Questions and answers on a helical binder for a ProQ/FinO domain

What does the binder cover? It lies across a mostly helical face of a bacterial ProQ/FinO domain-containing protein, a member of a family known for binding RNA. Lysines stud this face, and between them lie greasy patches built from leucine, valine, isoleucine and aromatic side chains. A partner therefore meets both positive charge and oily surface. Structures and binding effects here are all computed, and no experiment has yet tested them.

The target's sequence: MSNSSLKEQLEAAAFKLVGTSEKKKTILKKQKSAMLDYFQYGVELLKAHFPCCFKDPNEIQPLKVGIKQDLVKRLGGLEDVVINDKACMIKSLNYYVNTIAYHKRVLVGTARVDLDGNAVGMVTAEEALYAEQRRQHKQQSKVSA

The starting binder, a small helical protein: MTENEKMQEIAQDMMDTLSKIIDTLTSMAQREPKSAGEAIASLLLAINTAMNMKQKAFDMLEELVDEEARQ

Predicted structure:
Amino acid sequence: MSNSSLKEQLEAAAFKLVGTSEKKKTILKKQKSAMLDYFQYGVELLKAHFPCCFKDPNEIQPLKVGIKQDLVKRLGGLEDVVINDKACMIKSLNYYVNTIAYHKRVLVGTARVDLDGNAVGMVTAEEALYAEQRRQHKQQSKVSA
Amino acid sequence: MTENEKMQEIAQDMMDTLSKIIDTLTSMAQREPKSAGEAIASLLLAINTAMNMKQKAFDMLEELVDEEARQ
Repeated sequence: MSNSSLKEQLEAAAFKLVGTSEKKKTILKKQKSAMLDYFQYGVELLKAHFPCCFKDPNEIQPLKVGIKQDLVKRLGGLEDVVINDKACMIKSLNYYVNTIAYHKRVLVGTARVDLDGNAVGMVTAEEALYAEQRRQHKQQSKVSA
Repeated sequence: MTENEKMQEIAQDMMDTLSKIIDTLTSMAQREPKSAGEAIASLLLAINTAMNMKQKAFDMLEELVDEEARQ
């Protein structure tokens, strides 16, 4: 029996929210930190495998509408990437597009890029307004005391 | 909303999530993929659906615990 398989089974069975409200918050905060680490790992994989598409925060470009379907198809054909990393990359796409750094780049008339870095479509006024609203909401939540 | 009502809502969301996963897997089994890559892509979509619902369940737990702490 492999150690990773047993560890995965124990970890899945061990998550149980018990104790006072403060203890429960601590457990959830630890799990949220682990989830963030998982998403950050997935973004590094996305940048490594699709460097013309996924960039560091100050170089981010808006992505093609519907790029998730393209990514899933492309990953289905990648034989040298294990299935768990493929799943991580797909989930981490959602994390990537929901950062403040990403929303700052969603400006009217900006070209969107596909997985190969080709320009495909443009950010509309409606899309830019939505991204601005999302960015302002996140900043207001961070400032409130 | 009472604790019982919140637990019922959570249980219903979990049932809805499981139904979506089952429907996705059933649809995949009924299709005849043309390649191993196409089959893997279909499985990745099902996995992503499950991961999204797990995230939603986590967010609901956070909200429930936060409300408990406010009492």

How does the starting binder sit there? Its second helix does most of the work. Leu44 nestles among the target's Leu75, Ile83, Lys86, Ala87 and Ile90, while Phe58 covers Leu28, Gln31, Lys32 and Met35. Around them, the binder's Asn48 and Asn52 hydrogen-bond to the target's Lys68 and Lys91, and its Glu62 and Glu68 form salt bridges with Lys32 and Lys24. This design is the first baseline.

The first trial combines A41Y, L44R, V65Q and E68Y, all on the second helix. In the baseline, Ala41 touches the target's Val72, Leu44 fills its greasy patch, Val65 lies on Lys24, Lys25 and Leu28, and Glu68 pairs with Lys24 beside Ser21. Is the four-mutation variant predicted to be the better binder here?

No, predicted far worse, so the baseline stays. The model finds no placement it trusts. Arginine among oily residues and the loss of a negative charge near Lys24 are plausible culprits, but the trial cannot separate them.

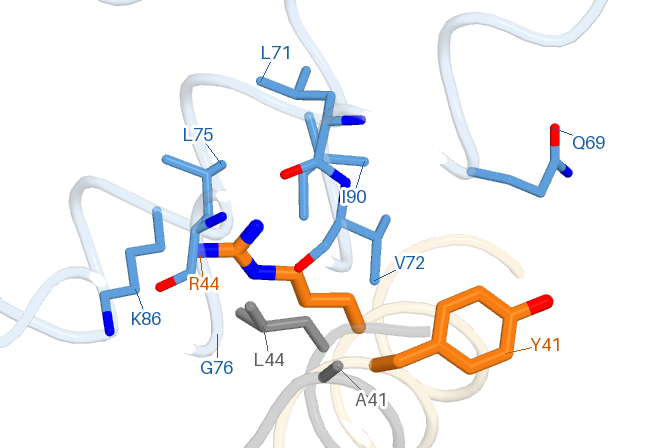
Close-up of L44R and A41Y, with the old side chains gray, the new ones orange and the target's residues, including Val72, Leu75, Lys86 and Ile90, blue; the variant is laid onto the earlier design's pose. Throughout, dashed lines are the polar contacts of just the one model drawn; the text goes by what most predictions agree on, which may be fewer bonds.

The next trial carries L44F, N48F, F58S and L61F. Leu44 and Phe58 are the two broad greasy contacts, Asn48 hydrogen-bonds to the target's Lys68 and rests on Ile90, and Leu61 meets Leu17. I'm curious whether this variant leaves the target bound more firmly than the baseline does.

No, much less firmly, by prediction, and the baseline is kept. No reliable pose emerges. Serine is small and polar, so it probably cannot replace Phe58's oily cover, though the other three changes may share the blame.

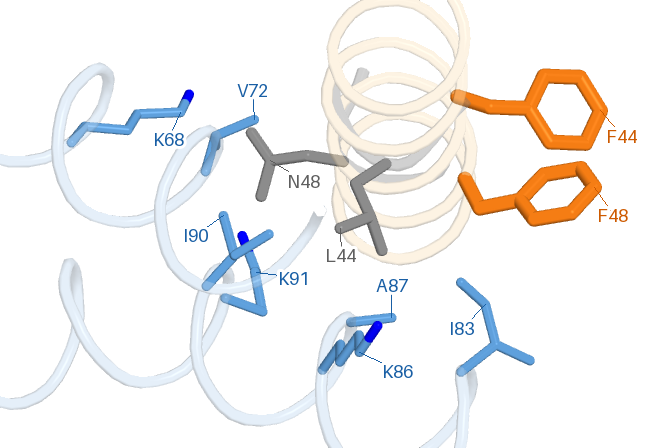
Close-up of L44F and N48F, laid onto the earlier design's pose, with the target's Lys68, Ile83, Lys86, Ile90 and Lys91 among the residues drawn.

Now take A41I, L45Q, N52I and E62R together. Ala41 and Leu45 both touch the target's Val72, Asn52 hydrogen-bonds to Lys91, and Glu62 forms a salt bridge with Lys32. Would this set leave the binder binding the target any differently from the baseline?

Yes, far more weakly, the model predicts, and the baseline does not change. The binder's position becomes uncertain. One likely contributor is E62R, which puts a positive charge where a negative one had faced Lys32, but the trial does not isolate it.

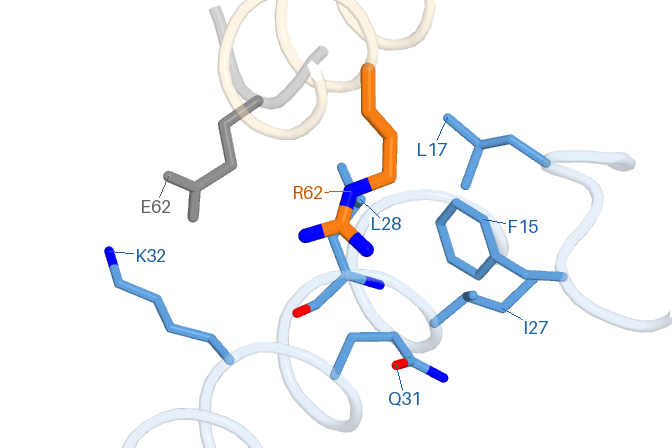
Close-up of E62R, laid onto the earlier design's pose, with the target's Leu17, Leu28, Gln31 and Lys32 among the residues drawn.

F58M is tried alone. Phe58, well along the second helix, covers the target's Leu28, Gln31, Lys32 and Met35. What happens to binding of the target when the binder carries this mutation?

Binding probably deteriorates, and the baseline stands. Met58 keeps Gln31 and Lys32 but loses its contact with Leu28 and Met35. The flat aromatic ring probably covers this patch better than methionine's slim, flexible chain.

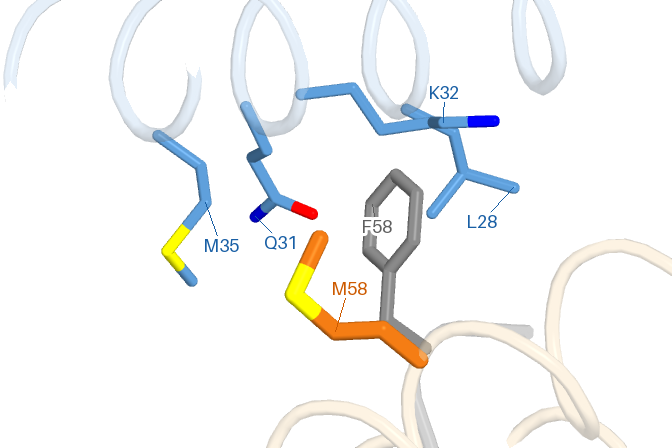
Close-up of F58M with the target's Leu28, Gln31, Lys32 and Met35.

A69M is also a lone change, near the end of the second helix, where Ala69 only grazes the target's Ser21 and Lys25. Is the A69M variant predicted to be the better binder here?

No, predicted comparable, so the baseline is not replaced. Met69 does lie against Ser21, Glu22 and Lys25. The extra contact may count for little because these neighbors are polar or charged and offer methionine no greasy partner.

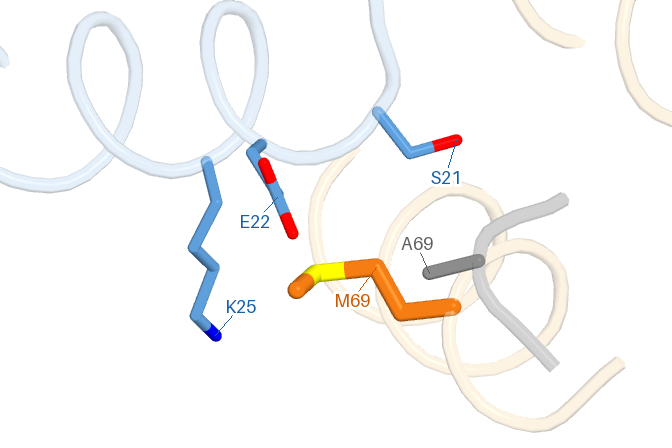
Close-up of A69M with the target's Ser21, Glu22 and Lys25.

A41L enlarges a small side chain on the second helix that touches only the target's Val72. Does A41L leave the target bound more firmly than the baseline does?

Yes, much more firmly, according to the prediction, and A41L joins the baseline. Leu41 reaches both Val72 and Lys73, while the binder's Leu61 and Val65 gain Phe15. Some contacts disappear in exchange: Ile40 with Gly76, Leu44 with Leu75, and Met51 with Tyr38. The larger oily side chain may help by covering more of the surface around Val72.

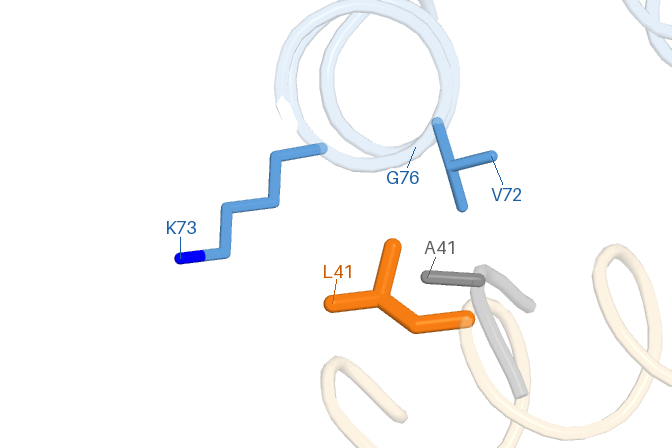
Close-up of A41L with the target's Val72, Lys73 and Gly76.

Against this new baseline come Q30L, L41S, I47V and V65L. Gln30, on the first helix, touches the target's Ile83; Leu41 covers Val72 and Lys73; Ile47 merely brushes Ala87; and Val65 meets Phe15, Lys24, Lys25 and Leu28. Would the four together leave the binder binding the target any differently?

Yes, far more weakly, by prediction, and the baseline holds. The whole binder shifts. Leu30 gains Lys86, Ala87 and Ile90, but Ser41 loses Val72 and Lys73, and Leu65 keeps only the two lysines. Small, polar serine is probably a poor substitute for leucine at 41, yet the blame cannot be assigned to it alone.

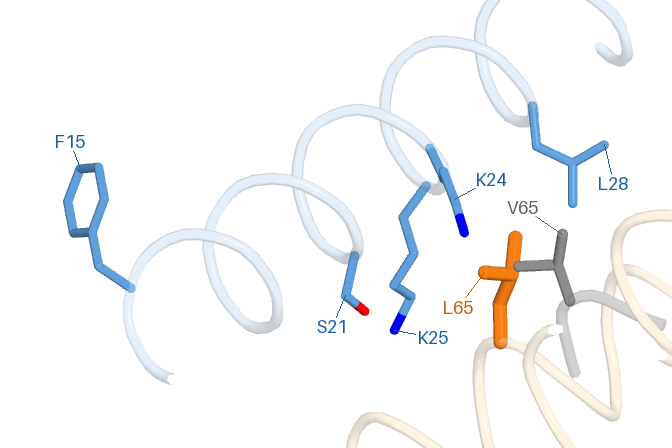
Close-up of V65L with the target's Phe15, Ser21, Lys24, Lys25 and Leu28.

V65D tests position 65 by itself, replacing the valine that touches the target's Phe15, Lys24, Lys25 and Leu28. What happens to binding when the binder carries it?

Binding probably deteriorates sharply, and the baseline is retained. The modelled pose is no longer dependable. Two lysines might seem to invite aspartate, but its charge is probably costly beside oily Phe15 and Leu28.

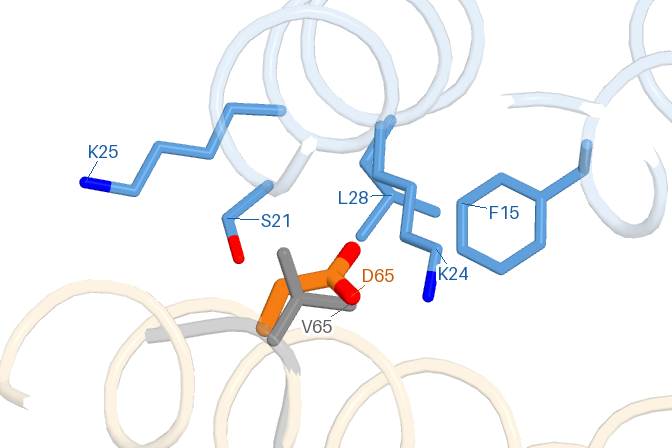
Close-up of V65D, laid onto the earlier design's pose, with the target's Phe15, Ser21, Lys24, Lys25 and Leu28.

The following set is Q55D, F58M, D66R and A69N. Gln55 lightly touches the target's Met35, Phe39 and Lys91, Phe58 has its broad contact, and Asp66 and Ala69 only skim the Lys25 region. Is this variant predicted to be the better binder?

No, predicted far worse, leaving the baseline in place. No trustworthy arrangement remains. F58M was already unfavorable alone, and D66R adds positive charge near Lys25, but how much each mutation contributes is unknown.

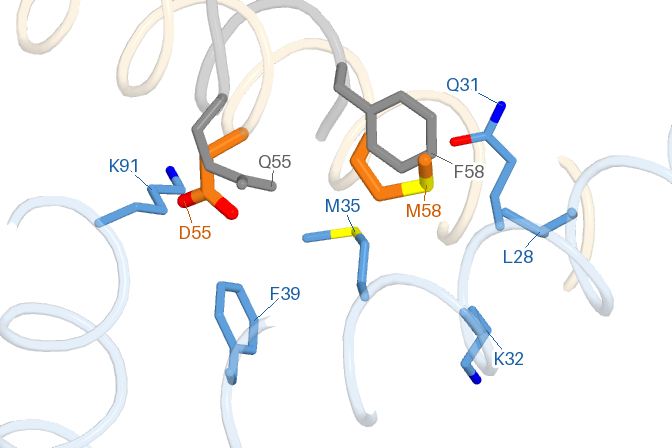
Close-up of F58M and Q55D with the target's Leu28, Gln31, Lys32, Met35, Phe39 and Lys91.

Another group joins Q12F on the first helix to I47L, N48H and M51L on the second. Gln12 lightly touches the target's Ala12, Phe15 and Lys16, Ile47 brushes Ala87, Asn48 holds Lys68 and Ile90, and Met51 lies on Lys91. I'd welcome insight on whether this group binds more firmly than the baseline.

No, far less firmly, the model suggests, so the baseline remains. The pose is lost. Replacing Asn48 may disturb its hydrogen bond to Lys68, but nothing here singles out that change.

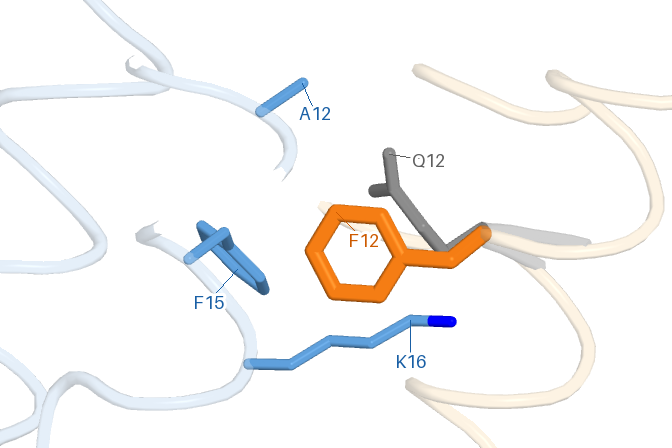
Close-up of Q12F, laid onto the earlier design's pose, with the target's Ala12, Phe15 and Lys16.

L44W stands alone. In the current baseline, Leu44 touches the target's Lys86 and Ile90. Would L44W leave the binder binding the target any differently?

Yes, much more weakly, by prediction, and the baseline is unchanged. The model cannot settle on a docked position. Tryptophan is oily too, so size is the likelier problem: its double ring may be too bulky for the space leucine occupies.

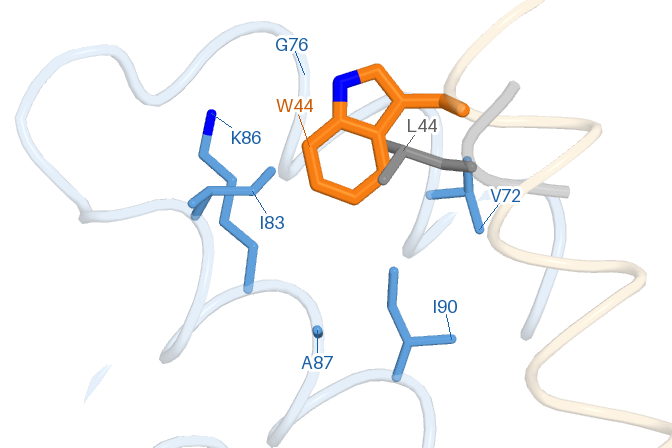
Close-up of L44W with the target's Val72, Gly76, Ile83, Lys86, Ala87 and Ile90.

L41A, N48D, Q55E and A69M arrive together. Leu41 covers the target's Val72 and Lys73, Asn48 bonds to Lys68 and touches Ile90, Gln55 is only loosely engaged, and Ala69 grazes Ser21 and Lys25. What happens to binding?

Binding probably deteriorates greatly, and the baseline survives. On paper the contacts look attractive: Asp48 and Glu55 form salt bridges with Lys68 and Lys91, and Met69 reaches Ser21, Glu22 and Lys25. Ala41 keeps only Val72. The contacts do not explain so large a predicted loss.

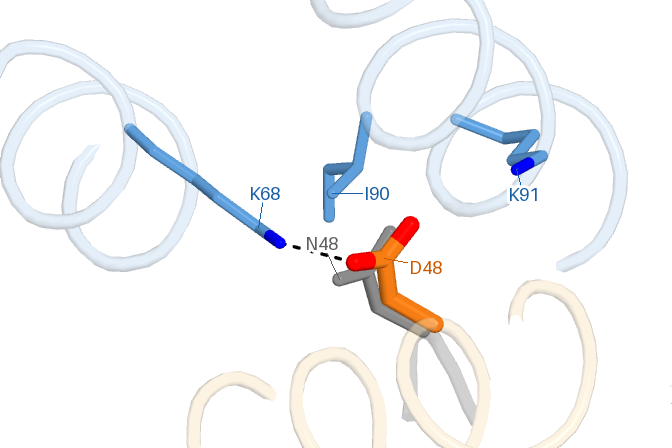
Close-up of N48D with the target's Lys68, Ile90 and Lys91.

V65I returns to the valine beside the target's Phe15, Lys24, Lys25 and Leu28, adding only a little oily bulk. Is the V65I variant predicted to be the better binder here?

No, predicted comparable, and the baseline is kept. Ile65 touches the same four residues, and the binder's Glu62 also gains Leu28. The two side chains are close in shape and character, which probably explains the similar result.

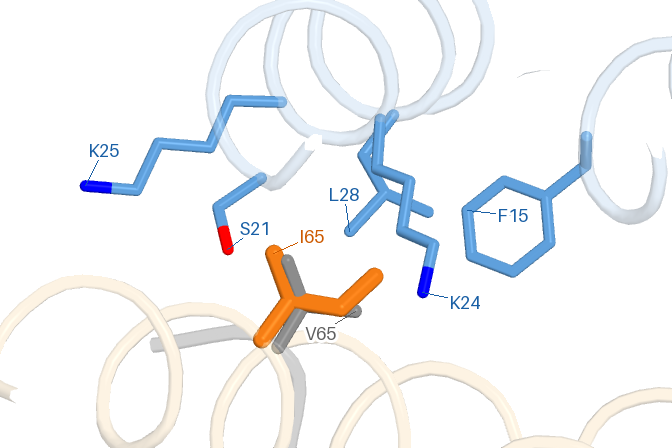
Close-up of V65I with the target's Phe15, Ser21, Lys24, Lys25 and Leu28.

The next combination is T26I and Q30E on the first helix with L41A and A69M on the second. Thr26 loosely meets the target's Ile83 and Asn84, Gln30 touches Ile83, Leu41 covers Val72 and Lys73, and Ala69 skims Ser21 and Lys25. Does this variant hold the target more firmly than the baseline?

Yes, more firmly, by prediction, and all four mutations are carried forward. Ile26 now rests on Ile83, Glu30 stays there, Ala41 retains Val72, and Met69 touches Ser21 and Lys25. Ile40 regains Gly76 and Leu44 regains Leu75, while Leu45 gives up Val72. An oily Ile26 against Ile83 is a plausible benefit, but the gain belongs to the set.

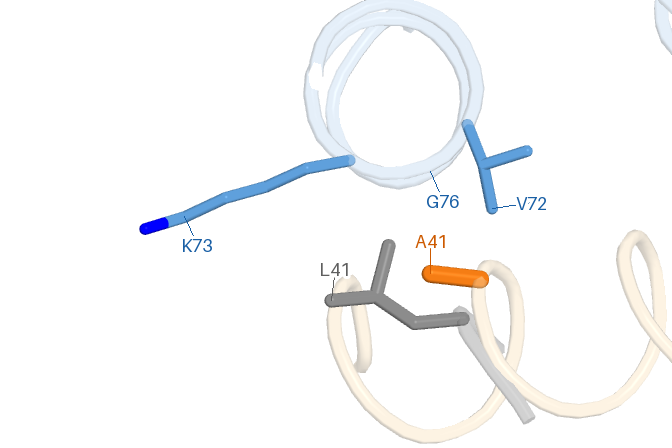
Close-up of L41A with the target's Val72, Lys73 and Gly76.

On this baseline, Q12L, N48D, Q55E and M69L are tried. Gln12 touches the target's Lys16, Asn48 holds Lys68 and Ile90, Gln55 is loosely placed near Lys91, and Met69 lies on Ser21 and Lys25. Would they make the binder bind any differently?

Yes, far more weakly, the model predicts, so the baseline stays. Asp48 and Glu55 again form salt bridges with Lys68 and Lys91. Leu12, however, has no lasting target contact, the binder's Gln8 loses its hydrogen bond to Lys24, and Ile26 and Ala29 leave Ile83. The first helix seems less well anchored, though the cause is unresolved.

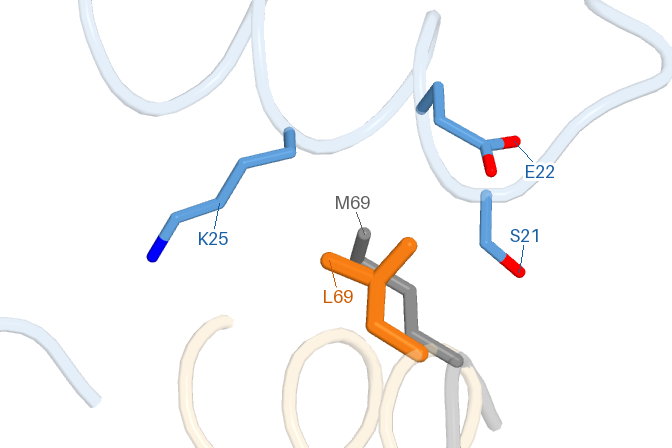
Close-up of M69L with the target's Ser21, Glu22 and Lys25.

M51Y, L61P, E62K and D66N all fall on the second helix. Met51 touches the target's Lys91, Leu61 touches Leu28, and Glu62 and Asp66 form salt bridges with Lys32 and Lys25. What happens to binding with all four?

Binding probably deteriorates severely, and the baseline persists. The model gives no firm pose. Proline tends to disrupt helices, and E62K and D66N remove negative charges that faced lysines; any of these could contribute.

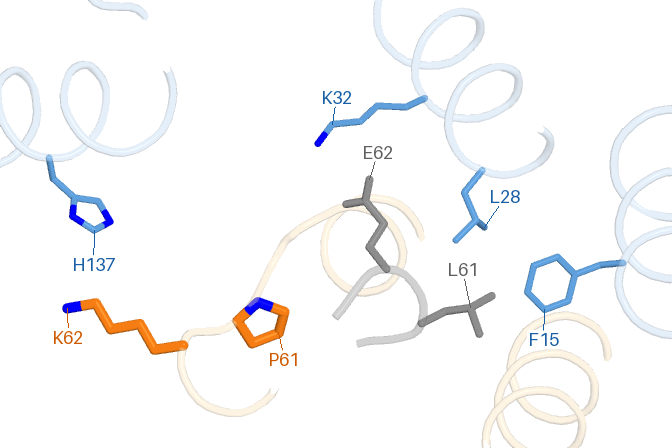
Close-up of E62K and L61P, laid onto the earlier design's pose, with the target's Phe15, Leu28, Lys32 and His137.

Q12A, D23N and E30A on the first helix are joined by A41P on the second. Gln12 touches the target's Lys16, Asp23 has no steady contact, Glu30 meets Ile83, and Ala41 meets Val72. Is this variant predicted to be the better binder?

No, predicted worse, and the baseline is not displaced. Asn23 gains a hydrogen bond to Ser5, but Ala12 and Ala30 make only loose contacts. Pro41 touches Gly76 instead of Val72, Leu45 picks up Val72, and Leu44 loses Leu75. Proline's poor fit within a helix is one likely factor among four changes.

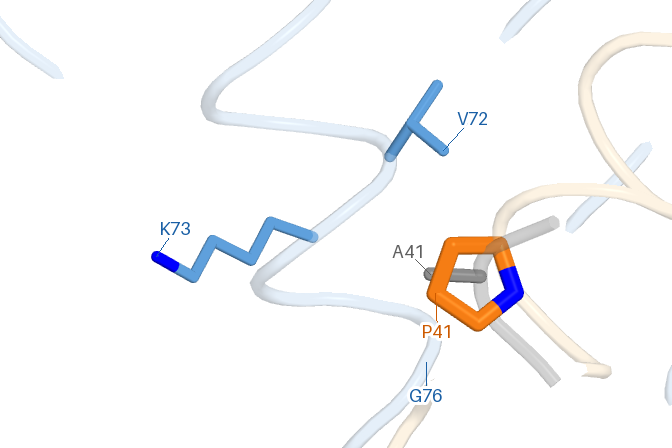
Close-up of A41P with the target's Val72, Lys73 and Gly76.

M69E swaps an oily side chain for a negative one where Met69 touches the target's Ser21 and Lys25. Does M69E leave the target bound more firmly than the baseline does?

No, about as firmly, by prediction, so the baseline keeps Met69. Glu69 touches the same residues and adds a salt bridge with Lys25, but the neighboring Glu68 loses its packing against Ser21. That trade may help explain the level result.

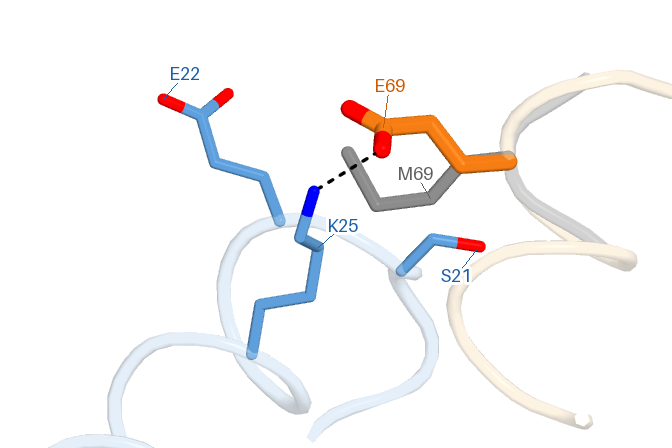
Close-up of M69E with the target's Ser21, Glu22 and Lys25.

Which design comes out ahead? It is the baseline formed by T26I, Q30E, L41A and A69M, predicted to bind far better than the start. Because position 41 has returned to alanine, it differs from the starting binder only by T26I, Q30E and A69M.

The leading design: MTENEKMQEIAQDMMDTLSKIIDTLISMAEREPKSAGEAIASLLLAINTAMNMKQKAFDMLEELVDEEMRQ

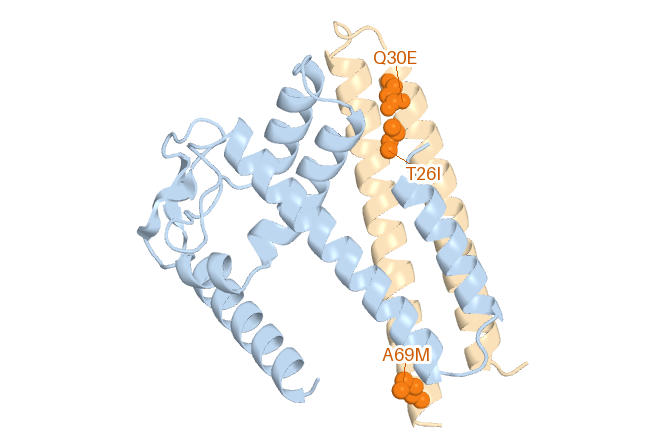
The whole final complex, with the target pale blue, the binder pale orange and the side chains that differ from the start shown as orange spheres.

What does this target want from a binder? The predictions favor oily side chains of the right size over its greasy patches. Phenylalanine suits position 58, where methionine alone is predicted worse. Leucine suits 44, where tryptophan alone is strongly disfavored. At 65, valine and isoleucine look interchangeable, while aspartate alone is strongly disfavored. Isoleucine at 26 belongs to the leading set, but its own effect is untested.

Around those patches, the predictions favor keeping Glu62, Asp66 and Glu68 opposite the target's lysines, and Asn48 and Asn52 as hydrogen-bonding partners. Every replacement at these five positions came in a losing group, so the evidence is suggestive. N48D with Q55E fared badly twice despite new salt bridges, a warning that added charge pairs do not guarantee better predicted binding.

Position 41 depends on its surroundings: leucine alone helped the starting design, yet alanine sits in the leading one. Position 69 is forgiving, as A69M and M69E each changed little alone. What to avoid, then, is charge buried against oily residues, excess bulk at 44, positive charge facing the lysines and, more tentatively, proline within the second helix.